User: The target is molybdopterin converting factor from Thermogladius calderae: MTLIVRAELVEGDIAGRLKGILEEVSKTAVDKEVGGVEVFMGVVKGRVGGFKVEKLVYTAYKEVAERVLERIAREEAEKNSLEAVVILHRLGEVRPGEATVIIVAAGRGRDEVNRATRVIIDRVKKEAPIFKLEVREDGEYWVIGDETRVKRARS

The starting design is a 67-residue minibinder: MKERLEELDRLFDEVPEGEEAEAFIEVLRRWKEFFERIEEESEEEEDEEDDEFSRFTIEKLKEFIFN

Predicted structure:
Amino acid sequence: MTLIVRAELVEGDIAGRLKGILEEVSKTAVDKEVGGVEVFMGVVKGRVGGFKVEKLVYTAYKEVAERVLERIAREEAEKNSLEAVVILHRLGEVRPGEATVIIVAAGRGRDEVNRATRVIIDRVKKEAPIFKLEVREDGEYWVIGDETRVKRARS
Amino acid sequence: MKERLEELDRLFDEVPEGEEAEAFIEVLRRWKEFFERIEEESEEEEDEEDDEFSRFTIEKLKEFIFN
């Protein structure tokens, strides 16, 4: 069985794809030393800074962003001796409660998959060429990294 | 790539003064590092995909800064 390394920017629902990904990973694991699979799912927060969030908008040049995400997945899979890494990231409008990103990492044990998943999450947020706009009841905010927000000026 | 980096450098000079100026500068710095990494990974002539990406990105950065 070959290493699963895949990344995709998806304009539609990604949570619904998780079952199929886990089945694929599990099937690949039958002949391998896979003892742990970890899933991280980022979700749009309903409130930020005491304000209601209406939606997030992700914008990217798809082909280059997917190339960057796949490189992150491949590098971390190799570094941590993982058998699978899959990254799905939403593109376009995403509403509160909906998944924004899904990371699946499969490897020998929980230490490897936990460590890899955390690093992958951090690298996606720091390195992926994806613009994030947060639309709140009090205005629109460009989101930089994890926590920095710059309010969009109105015309 | 040289043209792309020159355009990005001009954006540094165009950032409006104000309480958000440092955040805008940090965004530009991160994207400049990204462009430089693409340049380092490509020892050959720049392809069309990277050119389209850089033009898309600079347009978005202008939108980000000037709203």

How does it sit?

Model: Mainly through its second and third helices. Binder Trp31, Phe53, Phe56 and Leu61 cover a patch formed by target Tyr61, Pro129 and Phe131. Binder Phe24, Val27 and Phe64 reach target Val150, Ile144 and Trp142, while acidic side chains pair with target Arg67, Arg71 and Arg152. All structures and outcomes here come from computational prediction, not measurement.

User: Binder Ala23 grazes target Ile144 and Val150, and Phe24 rests on Val150. What do alanine 23 to serine and phenylalanine 24 to aspartate do to binding?

Model: Predicted binding becomes much weaker, with no reliable pose. Polar groups, especially a charge, probably suit this greasy surface poorly. The starting design remains the parent, the best so far.

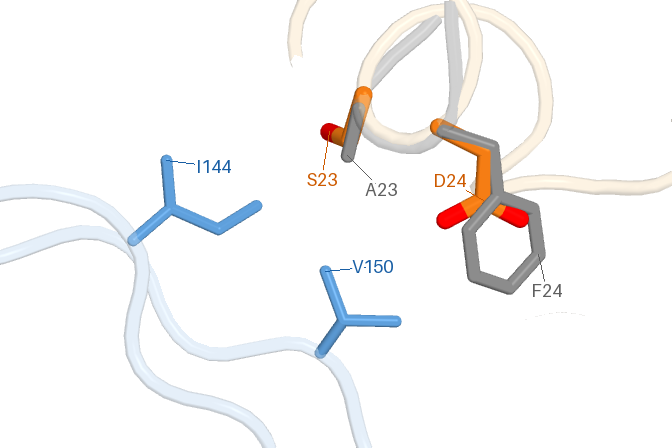
Alanine 23 to serine and phenylalanine 24 to aspartate, overlaid on the parent's pose near target Ile144 and Val150, with old side chains gray, new ones orange and target residues blue. In every panel, a dashed line is a polar contact in that particular model; only those that persist from model to model count as bonds in the text.

User: Binder Phe24 touches target Val150, Val27 touches Ile144, and Trp31 covers Pro129 and Phe131. Would phenylalanine 24 to isoleucine, valine 27 to isoleucine and tryptophan 31 to valine tighten or loosen the grip?

Model: Loosen it, by prediction, leaving the placement uncertain. Removing two rings may leave hollows, though no replacement is isolated.

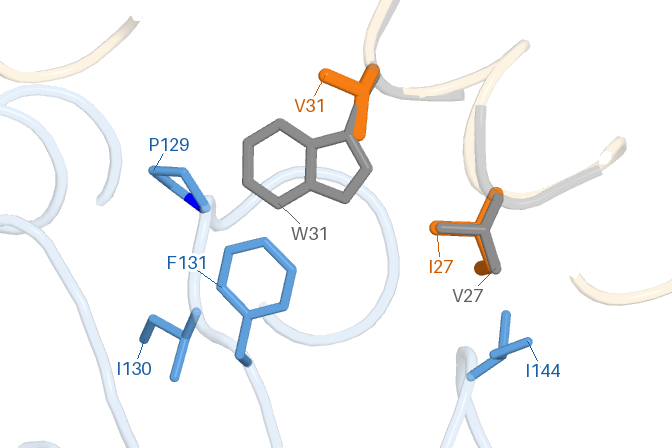
Tryptophan 31 to valine and valine 27 to isoleucine, overlaid on the parent's pose near target Pro129, Phe131 and Ile144.

User: Binder Lys60 lies against target Thr59 and Phe131. Does lysine 60 to isoleucine gain affinity?

Model: No, predicted affinity is about unchanged, so the parent stays. Isoleucine keeps only the Phe131 contact, and the charge seems dispensable.

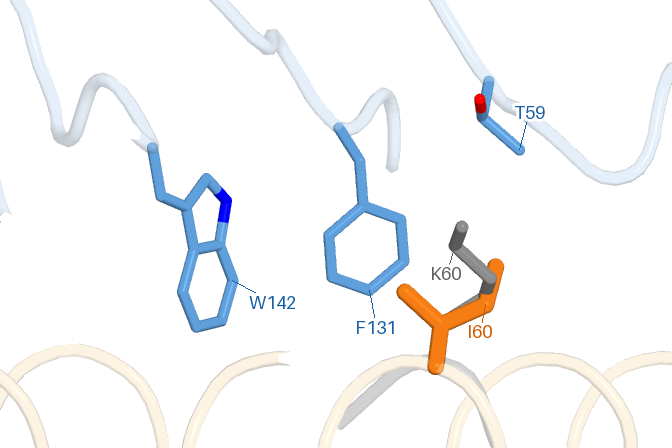
Lysine 60 to isoleucine, near target Thr59 and Phe131.

User: Is lysine 60 to alanine, at that same spot, harmful or helpful?

Model: Harmful, apparently, and the modelled pose becomes unreliable. Alanine probably lacks the carbon bulk that lysine and isoleucine lay against target Phe131.

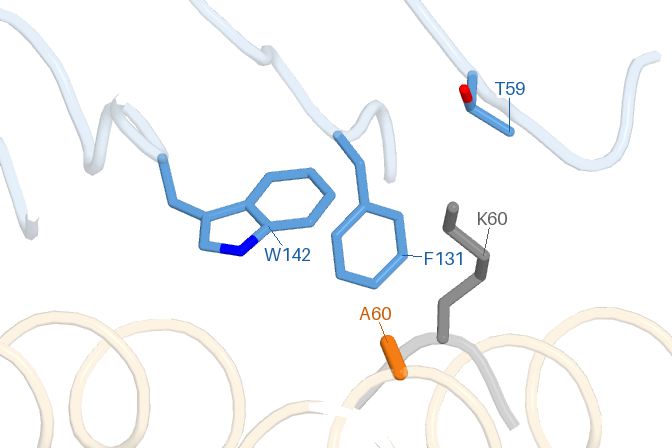
Lysine 60 to alanine, overlaid on the parent's pose near target Thr59 and Phe131.

User: Binder Glu20 touches target Val150, and Lys60 touches Thr59 and Phe131. Where does glutamate 20 to histidine with lysine 60 to leucine land?

Model: Above the parent in the predictions, so both carry forward. Each keeps its contacts. Shedding charge beside nonpolar surfaces may help, but the credit cannot be divided.

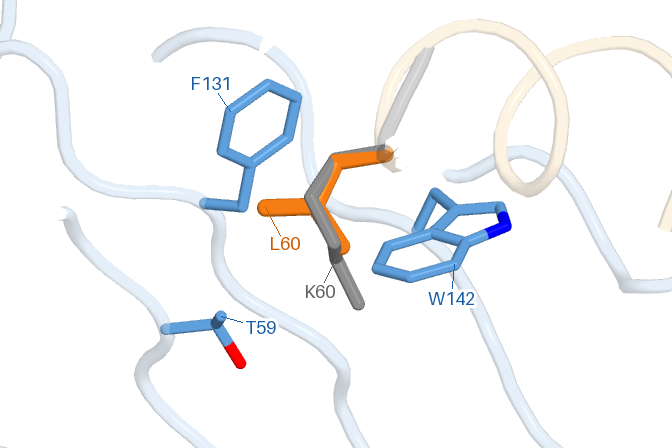
Lysine 60 to leucine, near target Thr59 and Phe131.

User: Binder Trp31 covers target Pro129 and Phe131; Phe34 touches Val64, Val68 and Pro129; Leu60 touches Thr59 and Phe131. Should I worry about tryptophan 31 to tyrosine, phenylalanine 34 to isoleucine and leucine 60 to isoleucine?

Model: No, predicted binding improves greatly, making this the parent. Tyr31 keeps both partners, Ile34 meets target Glu127 and Pro129, and Ile60 retains Phe131. Binder Ala23 and Phe24 now press on target Ile144, and binder Arg30 hydrogen-bonds to the backbone of target Lys125. Smaller side chains may let the second helix settle better.

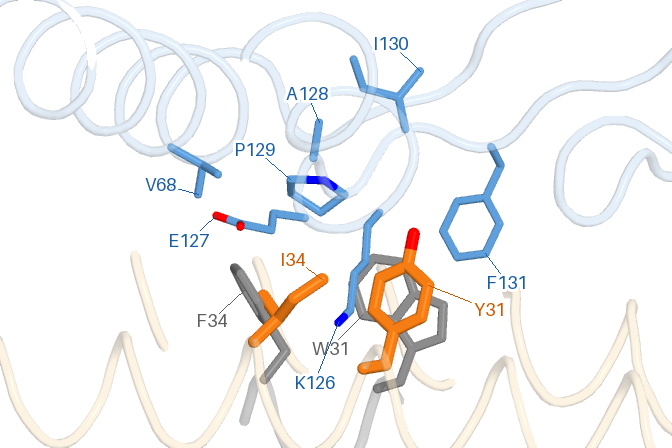
Phenylalanine 34 to isoleucine and tryptophan 31 to tyrosine, near target Glu127, Pro129 and Phe131.

User: Binder Glu52 touches and hydrogen-bonds to target Tyr61, while Phe56 covers Thr59, Ala60 and Tyr61. What follows from glutamate 52 to leucine and phenylalanine 56 to tryptophan?

Model: Weaker predicted binding. Trp56 adds target Phe131, but Leu52 touches Tyr61 without the hydrogen bond, and binder Glu49 loses its salt bridge to target Arg67. Extra bulk seemingly cannot repay the lost polar contacts.

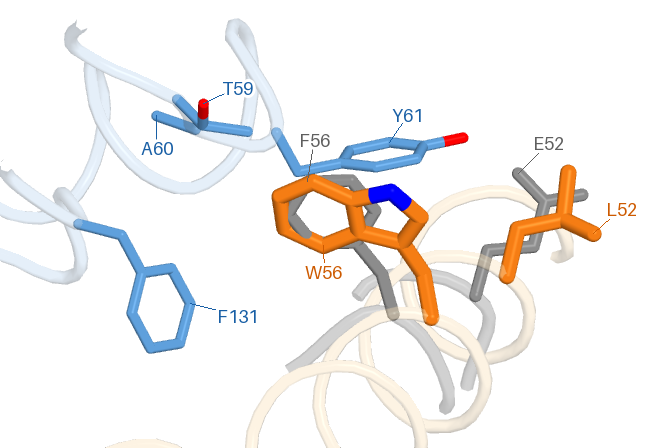
Phenylalanine 56 to tryptophan and glutamate 52 to leucine, near target Tyr61 and Phe131.

User: Binder His20 touches target Val150; Ala21 and Glu44 have no lasting contacts. Would histidine 20 to glutamate, alanine 21 to arginine and glutamate 44 to aspartate tighten or loosen the grip?

Model: Loosen it greatly, as modelled. Glu20 only brushes Val150, and the other two remain uninvolved. Binder Ala23 and Arg30 lose packing against target Ile144 and Lys126. The second helix may shift, though the responsible replacement is unclear.

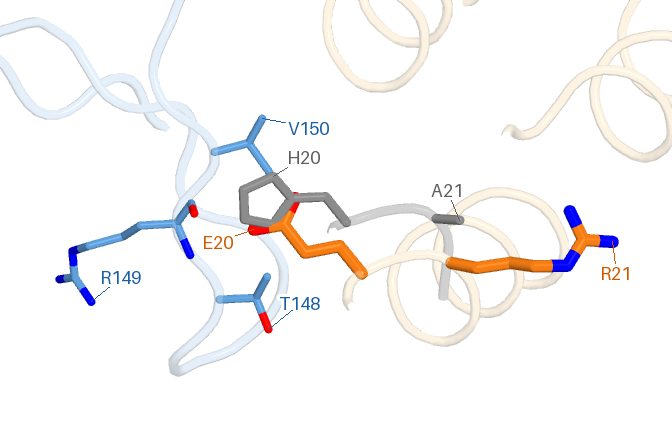
Histidine 20 to glutamate and alanine 21 to arginine, near target Thr148, Arg149 and Val150.

User: Binder Arg30 hydrogen-bonds to the backbone of target Lys125, Lys126 and Ala128, and binder Leu61 touches target Phe131. Do arginine 30 to leucine and leucine 61 to arginine gain affinity?

Model: No, predicted affinity falls sharply, and no dependable pose emerges. Leucine's side chain cannot hydrogen-bond, and arginine brings charge to a nonpolar patch; either could explain it.

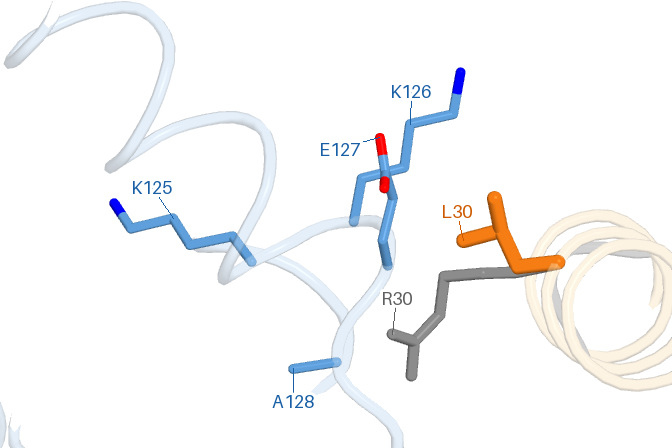
Arginine 30 to leucine, overlaid on the parent's pose near target Lys125, Lys126 and Ala128.

User: Binder Glu63 forms a salt bridge with target Arg152. Is glutamate 63 to aspartate harmful or helpful?

Model: Neither, the predictions suggest, so the parent stays. Some contacts shift elsewhere, but the shorter acid still reaches Arg152, which probably explains the tolerance.

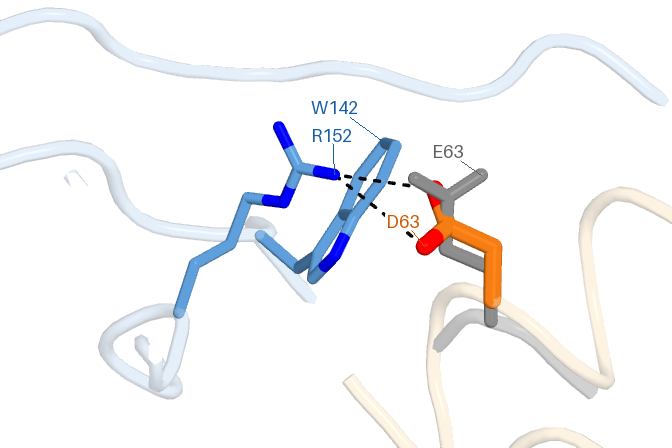
Glutamate 63 to aspartate, near target Trp142 and Arg152.

User: Binder Phe24 rests on target Ile144 and Val150. Where does phenylalanine 24 to leucine land?

Model: On par in the predictions, and it is not kept. Leucine only skims Ile144, while binder Glu63 gains a hydrogen bond to target Trp142. The ring seems optional here.

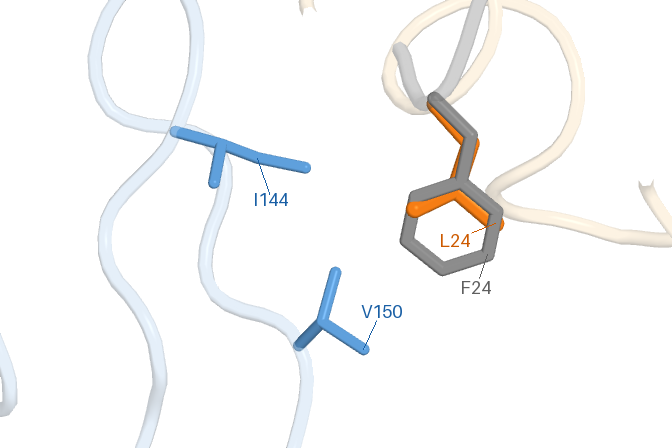
Phenylalanine 24 to leucine, near target Ile144 and Val150.

User: Binder Arg30 grips the target backbone around Lys126, and Ile38 grazes target Val64 and Arg67. Might arginine 30 to tryptophan and isoleucine 38 to glutamine wreck binding?

Model: Yes, it is predicted to worsen greatly. Trp30 lies against target Lys126 and Glu127 without the hydrogen bonds, while Gln38 stays marginal. Those bonds probably matter, although neither trial changes Arg30 alone.

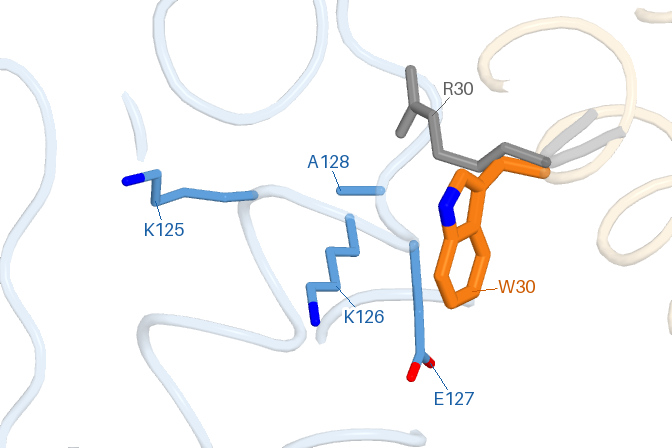
Arginine 30 to tryptophan, near target Lys126 and Glu127.

User: Binder Glu41 pairs with target Arg71; Glu49 pairs with Arg67 and touches target Glu63 and Val64. What do glutamate 41 to aspartate and glutamate 49 to glycine do?

Model: Predicted binding becomes much weaker. Asp41 scarcely reaches Arg71, and Gly49 just brushes target Tyr61. Losing both salt bridges is a likely cause, and glycine may also destabilize the helix.

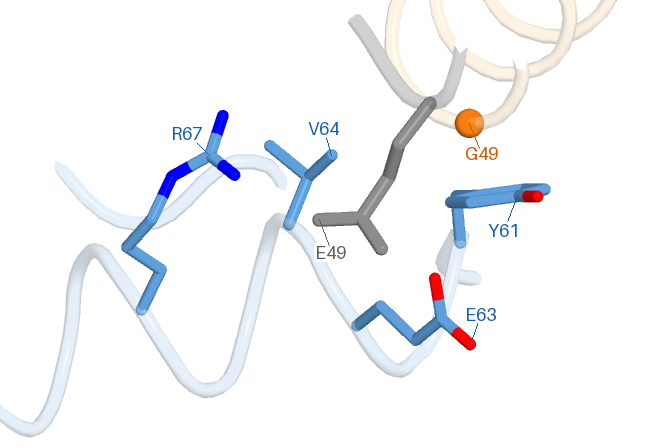
Glutamate 49 to glycine, near target Tyr61, Val64 and Arg67.

User: Binder Tyr31 covers target Pro129 and Phe131, and Phe56 covers Thr59, Ala60 and Tyr61. Would tyrosine 31 to asparagine and phenylalanine 56 to lysine tighten or loosen the grip?

Model: Loosen it greatly, by prediction. Asn31 hardly meets Phe131, Lys56 finds no stable partner, and binder Glu52 loses its hydrogen bond to target Tyr61. These polar side chains apparently cannot replace the rings' broad packing.

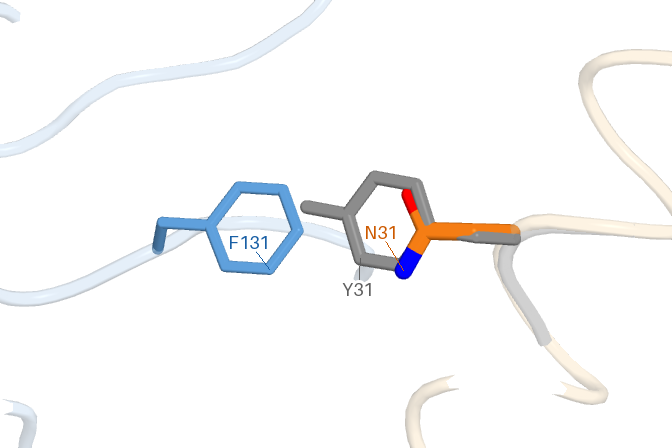
Tyrosine 31 to asparagine near target Phe131, with the parent overlaid on the new pose.

User: Binder Glu33 grazes target Lys126, and Phe53 sits against Tyr61, Val64 and Pro129. Do glutamate 33 to glutamine and phenylalanine 53 to tryptophan gain affinity?

Model: No, computed affinity drops sharply. Gln33 loses touch, while Trp53 keeps all three partners. The contacts explain little; crowding or the lost charge may contribute.

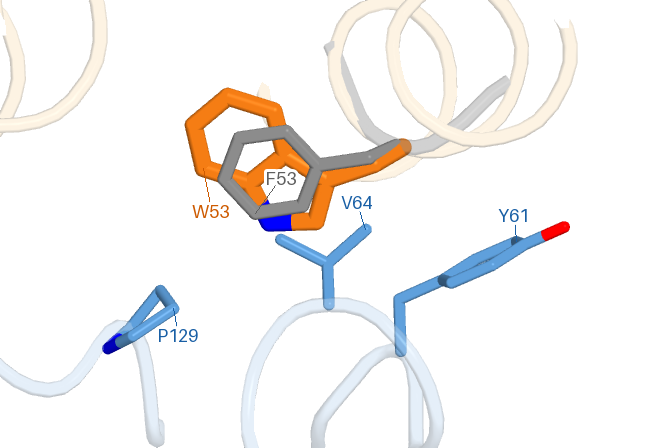
Phenylalanine 53 to tryptophan, near target Tyr61, Val64 and Pro129.

User: Binder Phe64 touches target Trp142 and Ile144. Is phenylalanine 64 to isoleucine harmful or helpful?

Model: Very helpful in the predictions, giving a new parent. Ile64 keeps both partners and adds target Phe131. Its compact, branched shape probably fits among them better than a flat ring.

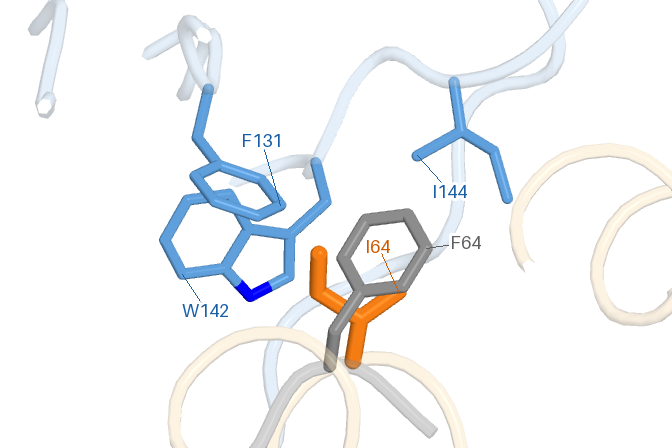
Phenylalanine 64 to isoleucine, near target Phe131, Trp142 and Ile144.

User: Binder Arg37 pairs with target Glu75, though near Arg71 and Arg123. Binder Glu41 pairs with target Arg71, and Phe53 touches Tyr61, Val64 and Pro129. Where do arginine 37 to tyrosine, glutamate 41 to tyrosine and phenylalanine 53 to tyrosine land together?

Model: Below the parent, as computed. Tyr37 and Tyr41 lean on target Arg67, and Tyr53 retains only Tyr61. Lost salt bridges and thinner packing plausibly outweigh the relief from like charges.

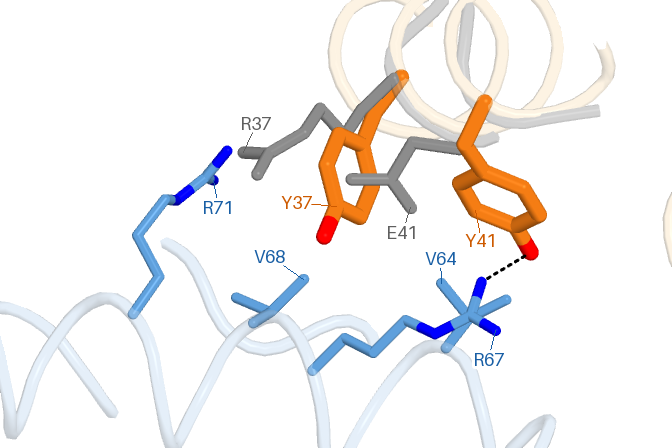
Arginine 37 to tyrosine and glutamate 41 to tyrosine near target Arg67 and Arg71, with the parent overlaid on the new pose.

User: Binder Arg55 has no lasting target contact. Should arginine 55 to lysine worry me?

Model: No, it seems to leave predicted binding alone, and the parent stays. Lysine likewise stays clear of the target and preserves the charge.

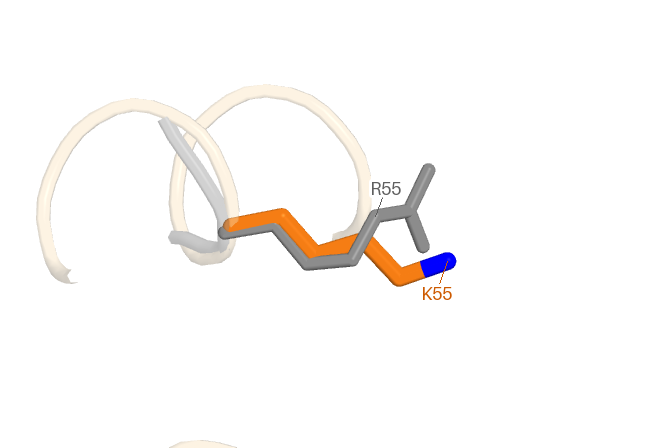
Arginine 55 to lysine, with no target residue close enough to draw.

User: Which design is best overall?

Model: The one carrying His20, Tyr31, Ile34, Ile60 and Ile64, predicted to bind far better than the start, with a confidently modelled interface: MKERLEELDRLFDEVPEGEHAEAFIEVLRRYKEIFERIEEESEEEEDEEDDEFSRFTIEILKEIIFN

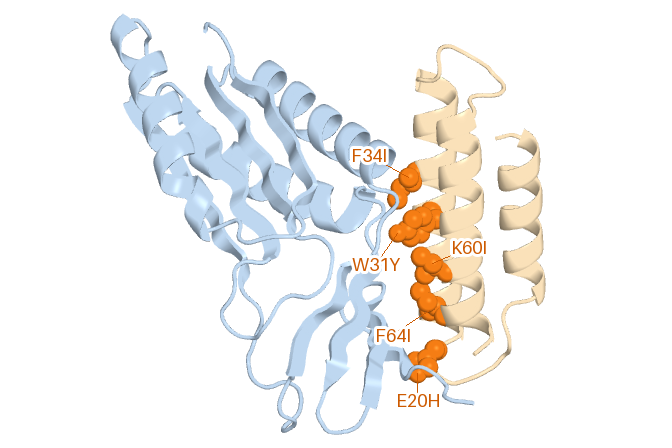
The final complex, with the target pale blue, the binder pale orange and side chains differing from the start as orange spheres.

User: What does this target want from a binder?

Model: The predictions favor well-fitted nonpolar cover from target Tyr61 across Pro129 and Phe131 to Ile144. On the binder, that means rings at 31, 53 and 56, a medium-sized side chain at 60, leucine at 61 and isoleucine at 64, the clearest single gain. Position 24 accepts phenylalanine or leucine, and His20 and Ile34 belong to favored combinations.

Around this core, they favor binder Arg30 for the target's backbone, Glu52 for target Tyr61, Glu41 and Glu49 for target Arg71 and Arg67, and either acid at 63 for target Arg152. They disfavor alanine at 60 and, judging from combined replacements, lost salt bridges, strongly polar substitutes in the core, and tryptophan at 30, 53 or 56.